The target was a Rieske (2Fe-2S) protein.

Target sequence: MEMEIASTKDIDQGEMLGVEKNGKAIMIANINGTFHAIGSVCTHMGCDLSEGTLTGDRVQCRCHGSVFNVKTGEVVSGPAERPEPSYSLRIDGDKILADL

Starting minibinder sequence: SRRLEKELRHYIRFYNFTKRHYFRLKAIYAERLKNLGKAEDREQAARKLRRLKAKLARFKEDLAEKKAEIERLKRRVAAARAQD

In silico complex, binder last:
Amino acid sequence: MEMEIASTKDIDQGEMLGVEKNGKAIMIANINGTFHAIGSVCTHMGCDLSEGTLTGDRVQCRCHGSVFNVKTGEVVSGPAERPEPSYSLRIDGDKILADL
Amino acid sequence: SRRLEKELRHYIRFYNFTKRHYFRLKAIYAERLKNLGKAEDREQAARKLRRLKAKLARFKEDLAEKKAEIERLKRRVAAARAQD
């Protein structure tokens, strides 16, 4: 089911935003004007990835320093071992839509 | 001991990375606050500033916690070395 999860106006370049939609915790990153979304619950200990550090296409979890690729959800560096789900986005005007 | 030393190096890098990012965001916050009156949508700009300010507060707390973790790891490394 495709639904609006955020507005592009709320996420400046180089920033990210955490949302909860359809029971899923999702972080949305703006990387040079292109938006990407992955699960926001760090697979190591459950910390909120949207409260971490975004650099380029990578997010570092604030708790233990696991690094994930925000385009794919893959683990770049542990201690996390499992990837995050990745969500395809569609931009319609200012709306960020995801199929959840 | 080698594992502990690797873990210590990881947390030192993590701390330093977090610290650099914190100061970068702090500078961004100061600049955006200075220019708030010039914003096209002033109410939205204010909301974004409040979010950024909250994020800065959390990072500051994180840095203090990580520094304490590093000090604990240093003591463990020292103890492990004393047994060699």

All structures and binding outcomes here were predicted by a model, and none was measured experimentally.

## Trial 1: Position 14

Mutating F to D at position 14 of the binder ranked worse than the starting design. On helix 1, the phenylalanine ring had rested against target Q60 and the stretch from R62 to G65. Aspartate offered only a hydrogen bond to Q60. Binder K66 gained a hydrogen bond to the backbone of target C63, but these polar contacts apparently could not replace the ring's broad packing.

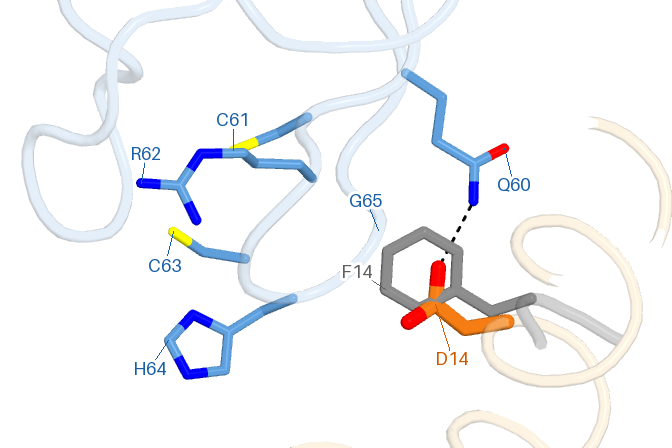
F to D at position 14, with the old side chain gray, the new one orange and target residues Q60 through G65 blue. Dashes in these pictures mark polar contacts in a single prediction; the text goes by what most predictions agree on, which may be fewer bonds.

## Trial 2: Position 66

The calculation disfavored K to A at position 66. This helix 2 lysine had donated a hydrogen bond to the backbone of target R62, which alanine's methyl group cannot do. That loss was a plausible cause, although the mutant's placement was too uncertain to confirm it.

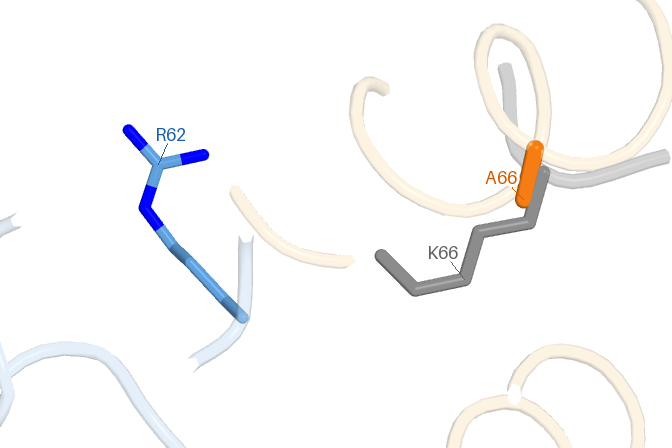
K to A at position 66, beside target R62.

## Trial 3: Position 59

With F to L at position 59, the modelled interface deteriorated. The ring, on helix 2, had lain against target G52, where the absence of a side chain allows a close approach to the backbone. Leucine found no lasting contact, and new packing between binder R58 and target E51 apparently did not compensate.

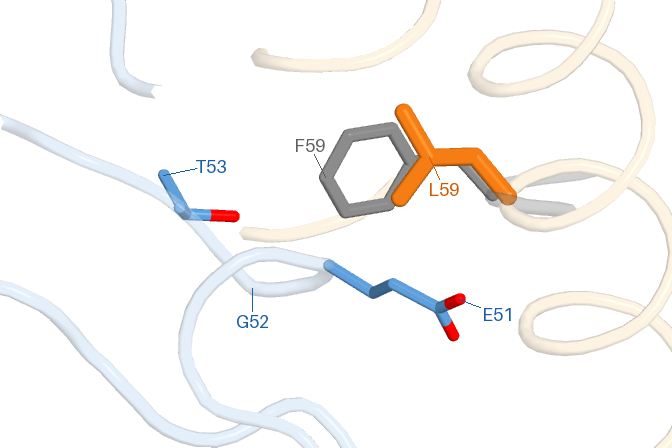
F to L at position 59, with target E51, G52 and T53.

## Trial 4: Positions 48 and 62

Together, K to A at position 48 and D to S at position 62 scored far below the running best, still the starting design. Binder K48 had formed a salt bridge with target D12, leaned against D10 and hydrogen-bonded to the backbone of K9. Further along helix 2, binder D62 had paired with target R62. The model could not place the mutant reliably. Removing charge pairs at separate sites may have unmoored the helix, but neither mutation could be blamed alone.

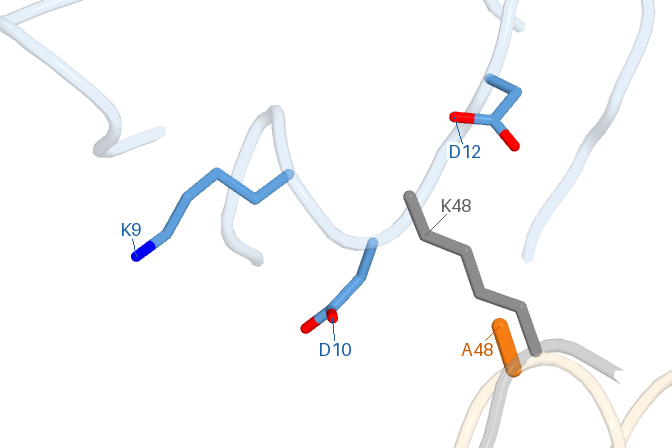
K to A at position 48, with target K9, D10 and D12.

## Trial 5: Positions 58 and 59

Combining R to K at position 58 with F to V at position 59 was predicted to destabilize the complex. Lysine preserved the salt bridge to target E51 and also packed against it, while binder K55 gained a hydrogen bond to the E51 backbone. Valine lost the ring's contact with target G52. Since the charge pair survived, position 59 was the likelier cause, though valine was not tested alone.

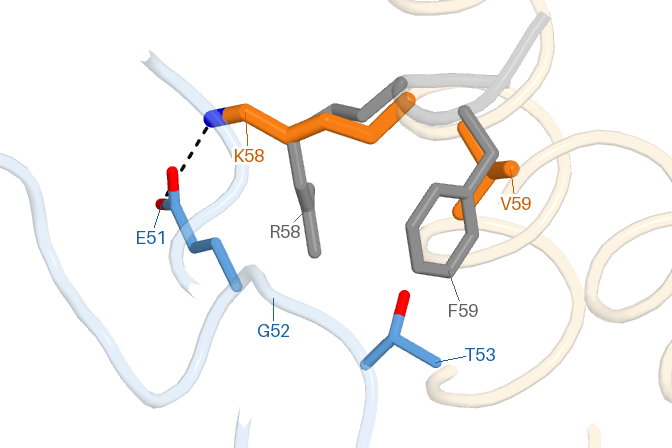
R to K at position 58 and F to V at position 59, near target E51, G52 and T53.

## Trial 6: Position 14

F to W at position 14 ranked far worse than the running best. Phenylalanine's fit against target Q60 and R62 through G65 gave way to an uncertain arrangement. Tryptophan is also aromatic, but its fused rings may have been too bulky for this surface.

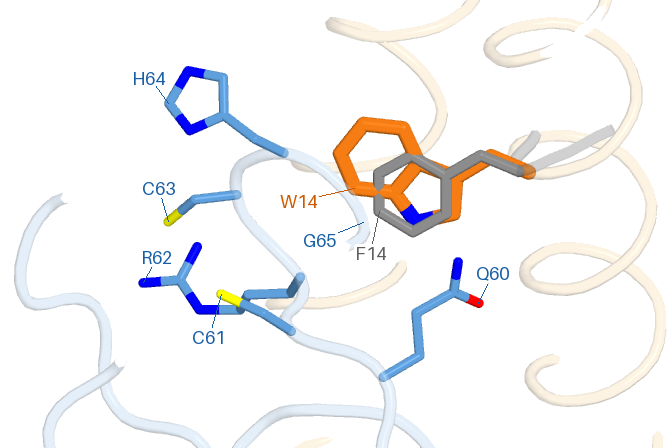
F to W at position 14, with target Q60 through G65.

## Trial 7: Position 66

The design carrying K to E at position 66 scored below the running best, and its contacts could not be read with confidence. Glutamate, like alanine, cannot donate lysine's hydrogen bond to the backbone of target R62. Both results suggested that a donor was useful here, without any need to invoke charge repulsion.

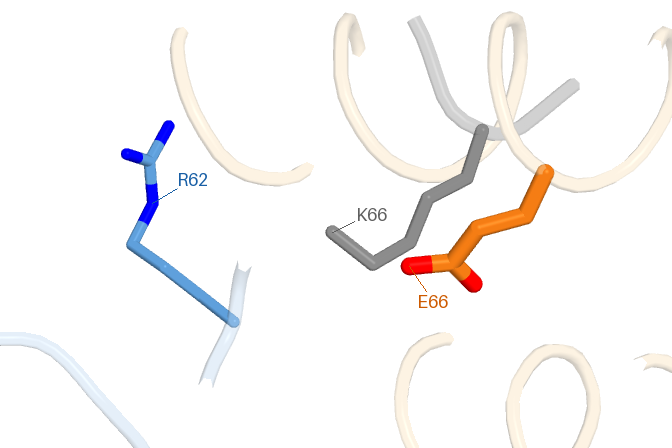
K to E at position 66, beside target R62.

## Trial 8: Position 14

F to Y at position 14 was strongly disfavored by the calculation. Tyrosine adds only a hydroxyl to the ring that had covered target Q60 and R62 through G65, yet no dependable binding geometry emerged. Perhaps the site had no room for that group, or no partner to repay the cost of removing it from water.

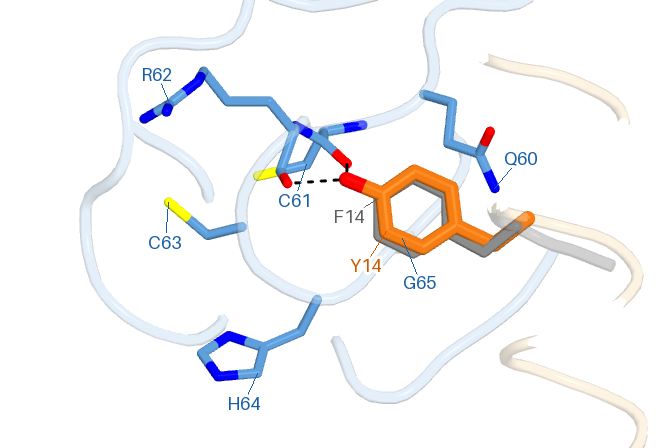
F to Y at position 14, with target Q60 through G65.

## Trial 9: Position 59

After F to D at position 59, the design ranked about level with the running best, and the mutation was not kept. Aspartate gave up the packing against target G52 and only grazed E51, while binder K55 gained a hydrogen bond to the E51 backbone. The ring therefore seemed replaceable. The contacts did not clearly explain why aspartate was tolerated when leucine was not, since the same K55 bond had also appeared in the disfavored valine design.

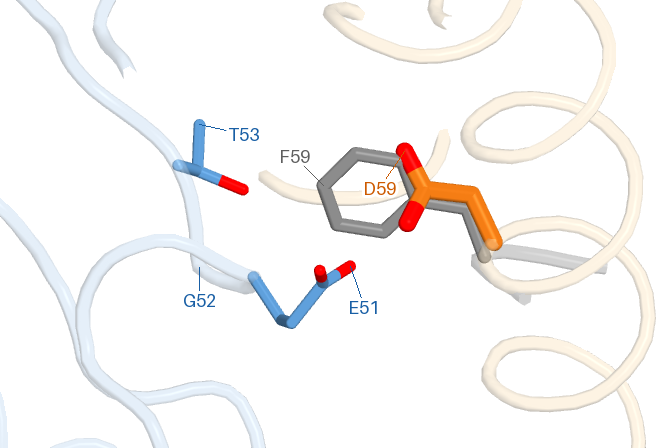
F to D at position 59, with target E51, G52 and T53.

## Trial 10: Position 21

The modelled interface improved with H to Y at position 21, and this design became the running best. Histidine, on helix 1, had touched only T53 in a target strand. Tyrosine kept that contact, extended the packing to target L54 and hydrogen-bonded to its backbone. Its longer reach probably brought a polar group to backbone atoms that histidine had missed. Elsewhere, binder F59 settled against target T53, and binder K55 lost its hydrogen bond to the backbone of target G52.

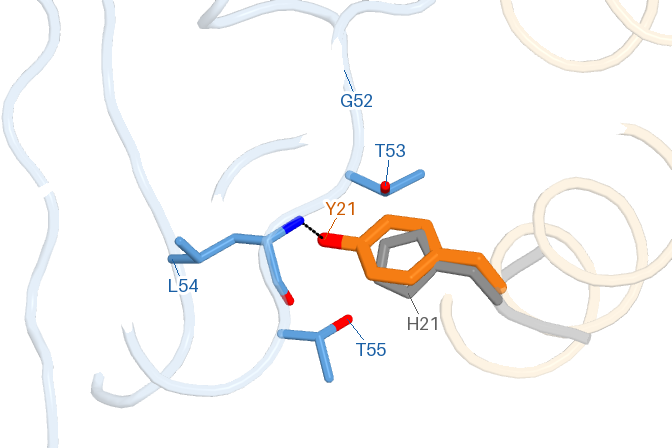
H to Y at position 21, with target G52 through T55.

## Trial 11: Positions 32 and 44

R to L at position 32, made with Q to N at position 44, ranked worse than the new running best. On helix 1, R32 had formed salt bridges with target D12 and E15, whereas leucine made no persistent contact. On helix 2, Q44 had touched target K9 and hydrogen-bonded to D10, and the shorter asparagine bonded to the K9 backbone instead. Binder R58 gained packing against target E51. Losing a positive charge beside an acidic patch was a likely cost, though the mutations were not separated.

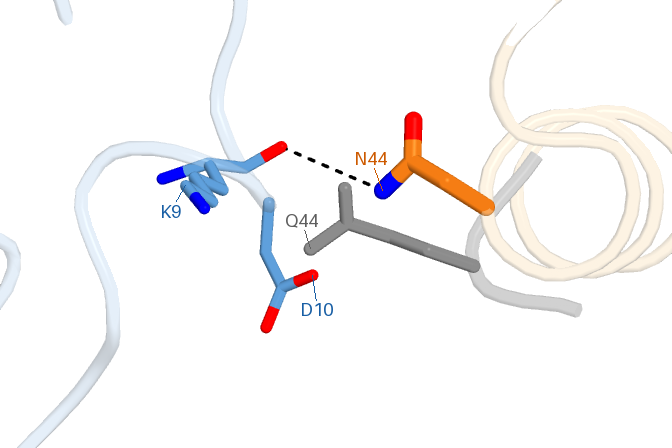
Q to N at position 44, with target K9 and D10.

## Trial 12: Positions 21 and 32

Pairing Y to S at position 21 with R to N at position 32 was predicted to destabilize the complex severely. The model gave no trustworthy placement for the mutant. Serine was probably too short to reach target T53 and L54 as tyrosine had, and neutral asparagine could not reproduce the salt bridges to target D12 and E15. Either loss, or both, could have driven the result.

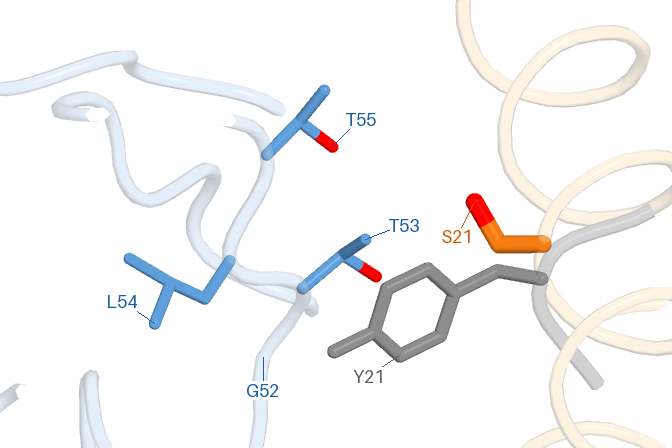
Y to S at position 21, with target G52 through T55.

## Trial 13: Position 28

I to K at position 28 scored above the running best and was carried forward alongside Y21. Isoleucine had made no consistent contact, but lysine reached target E15 to form a salt bridge. Sitting one helical turn from binder R32, it plausibly strengthened the charge match with the same acidic patch. Binder R51 also gained a salt bridge to target D10, and binder R58 packed against target E51.

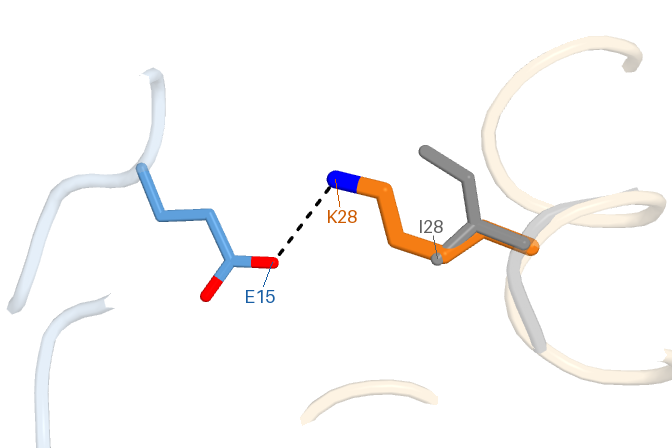
I to K at position 28, beside target E15.

## Trial 14: Positions 44 and 51

Q to M at position 44 plus R to Y at position 51 made the modelled interface deteriorate. Methionine still lay against target K9 but lacked the hydrogen bond that glutamine now made to its backbone. On helix 2, R51 had held target D10 through a salt bridge and a backbone hydrogen bond, whereas tyrosine merely brushed target M16, S50 and E51. Binder K55 also lost a hydrogen bond to the backbone of target S50. Releasing D10 may have mattered most, but no variant isolated it.

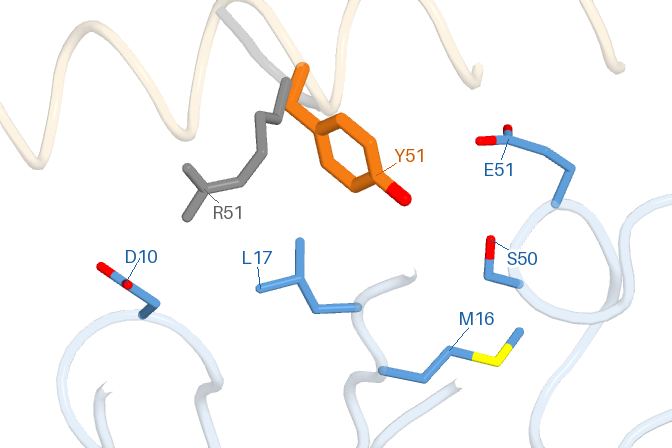
R to Y at position 51, with target D10, M16, L17, S50 and E51.

## Trial 15: Position 14

With F to T at position 14, the design scored far below the running best. The small, branched threonine maintained none of the ring's contacts with target Q60 and R62 through G65. A new salt bridge between binder R47 and target D10 did not rescue it. Smaller and larger replacements had now both fared poorly, suggesting a close shape match to phenylalanine.

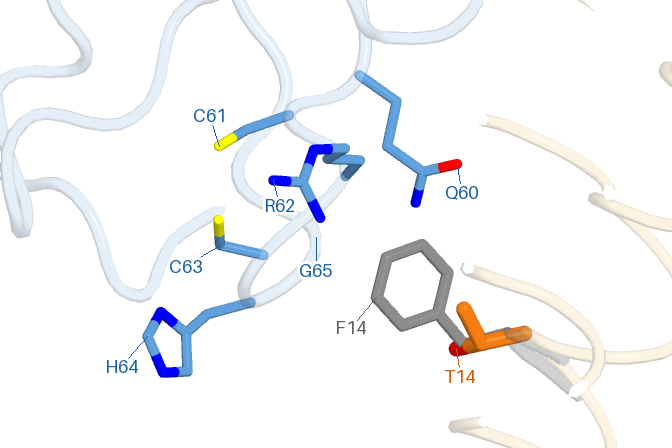
F to T at position 14, with target Q60 through G65.

## Trial 16: Positions 28 and 44

K to I at position 28 together with Q to L at position 44 left the ranking essentially unchanged, so the running best stayed. Restoring isoleucine removed the salt bridge to target E15. Leucine remained against target K9 without glutamine's backbone hydrogen bond, and binder R47 paired with target D10. Because K28 had helped on its own, the tie hinted that L44 offset its loss.

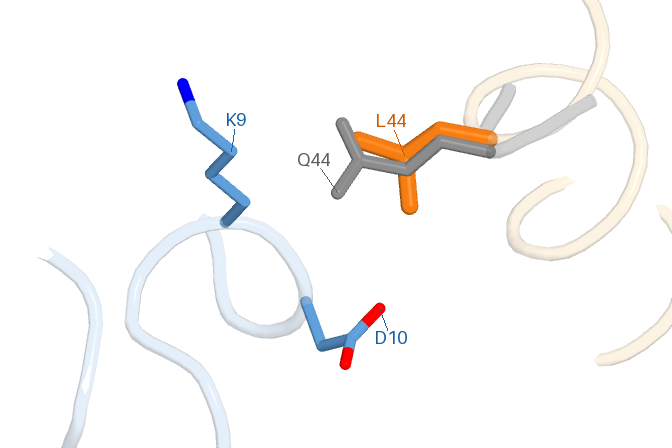
Q to L at position 44, with target K9 and D10.

## Trial 17: Positions 44 and 62

The calculation favored Q to L at position 44 combined with D to N at position 62, and both joined Y21 and K28 in the running best. Leucine again gave up the hydrogen bond but lay against target K9, whose long hydrocarbon stem can suit a nonpolar neighbor. The salt bridge from binder R47 to target D10 returned. Asparagine exchanged aspartate's salt bridge with target R62 for a hydrogen bond to that residue's backbone, something its amide can donate. The previous trial was consistent with a benefit from leucine, but neither mutation was tested singly.

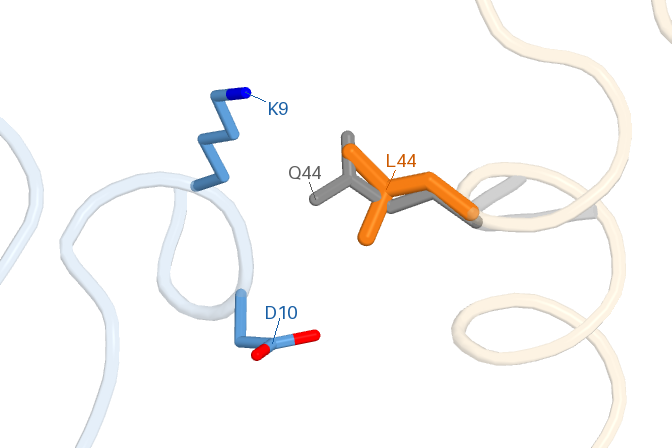
Q to L at position 44, beside target K9 and D10.

## Trial 18: Positions 17 and 28

F to P at position 17 and K to R at position 28 jointly ranked worse. Phenylalanine had rested on target T53, while proline only skimmed T53 and Q60. Arginine kept the salt bridge to target E15, packed against it and hydrogen-bonded to the backbone of target Q13.

Other contacts shifted too. Binder Y21 traded its hydrogen bond to target L54 for packing, and binder T18 bonded to target Q60. Binder R32 gained packing against target D12, while binder K48 lost its packing against target D10. Proline tends to distort helices and was the likelier cause, though the pairing left arginine's effect unknown.

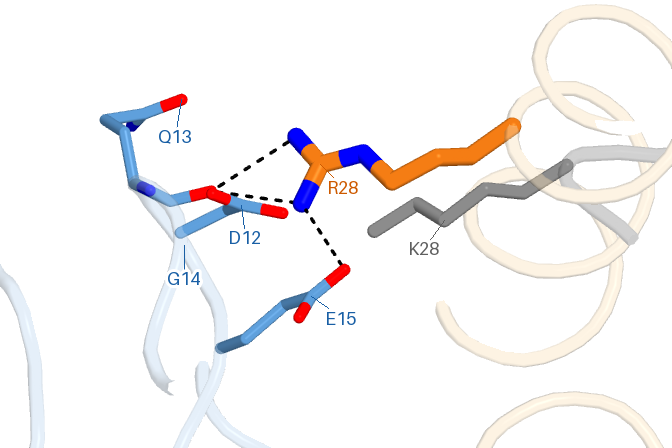
K to R at position 28, with target D12 through E15.

## Trial 19: Position 9

R to A at position 9 scored about the same as the running best and was not adopted. Neither side chain, early in helix 1, engaged the target consistently, which probably explained the lack of effect.

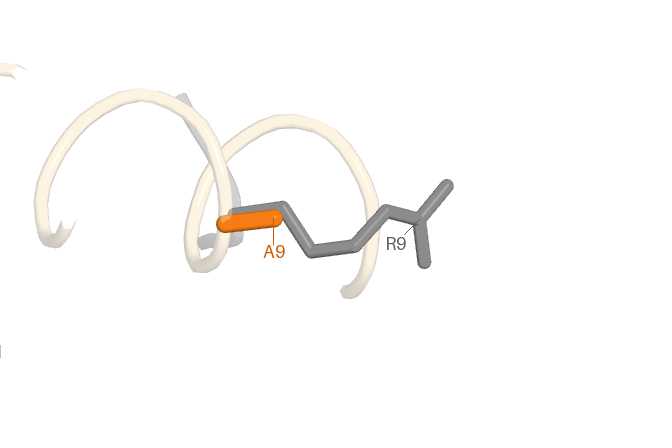
R to A at position 9, with no target residue close enough to be drawn.

## The final design and what the predictions favored

The best design overall came from trial 17. It carried H to Y at position 21, I to K at position 28, Q to L at position 44 and D to N at position 62. It ranked far better than the start, and its interface was predicted with confidence.

Final sequence: SRRLEKELRHYIRFYNFTKRYYFRLKAKYAERLKNLGKAEDRELAARKLRRLKAKLARFKENLAEKKAEIERLKRRVAAARAQD

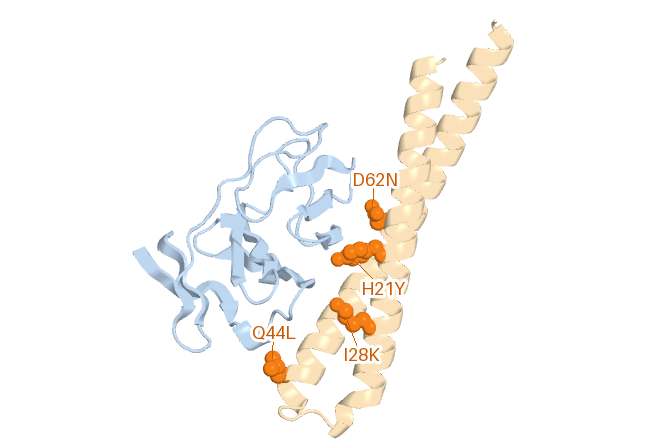
The whole final complex, with the target pale blue, the binder pale orange and the side chains that differ from the start as orange spheres.

Along helix 1, the predictions favored well-fitted aromatic side chains: phenylalanine at position 14 against target Q60 and R62 through G65, and tyrosine at position 21 reaching target T53 and the L54 backbone. Binder F17 and F59 also covered target T53, although F17 was never changed alone and position 59 tolerated aspartate in the starting design.

Opposite the target's acidic D10, D12 and E15, the predictions favored long, positively charged side chains, supplied by binder K28, R32, R47, K48 and R51. Of these, only K28 was tested in isolation. Binder R58 similarly matched target E51. The backbone of target R62 was best served by hydrogen bond donors, lysine at binder position 66 and asparagine at 62, the latter favored together with a leucine at 44 against target K9.

The calculations argued against shrinking, enlarging or adding a hydroxyl to binder F14, removing the donor at 66, or placing leucine at 59. With less certainty, because the evidence came from paired mutations, they also disfavored valine at 59, serine at 21, proline within helix 1 and the removal of positive charges facing the acidic patch.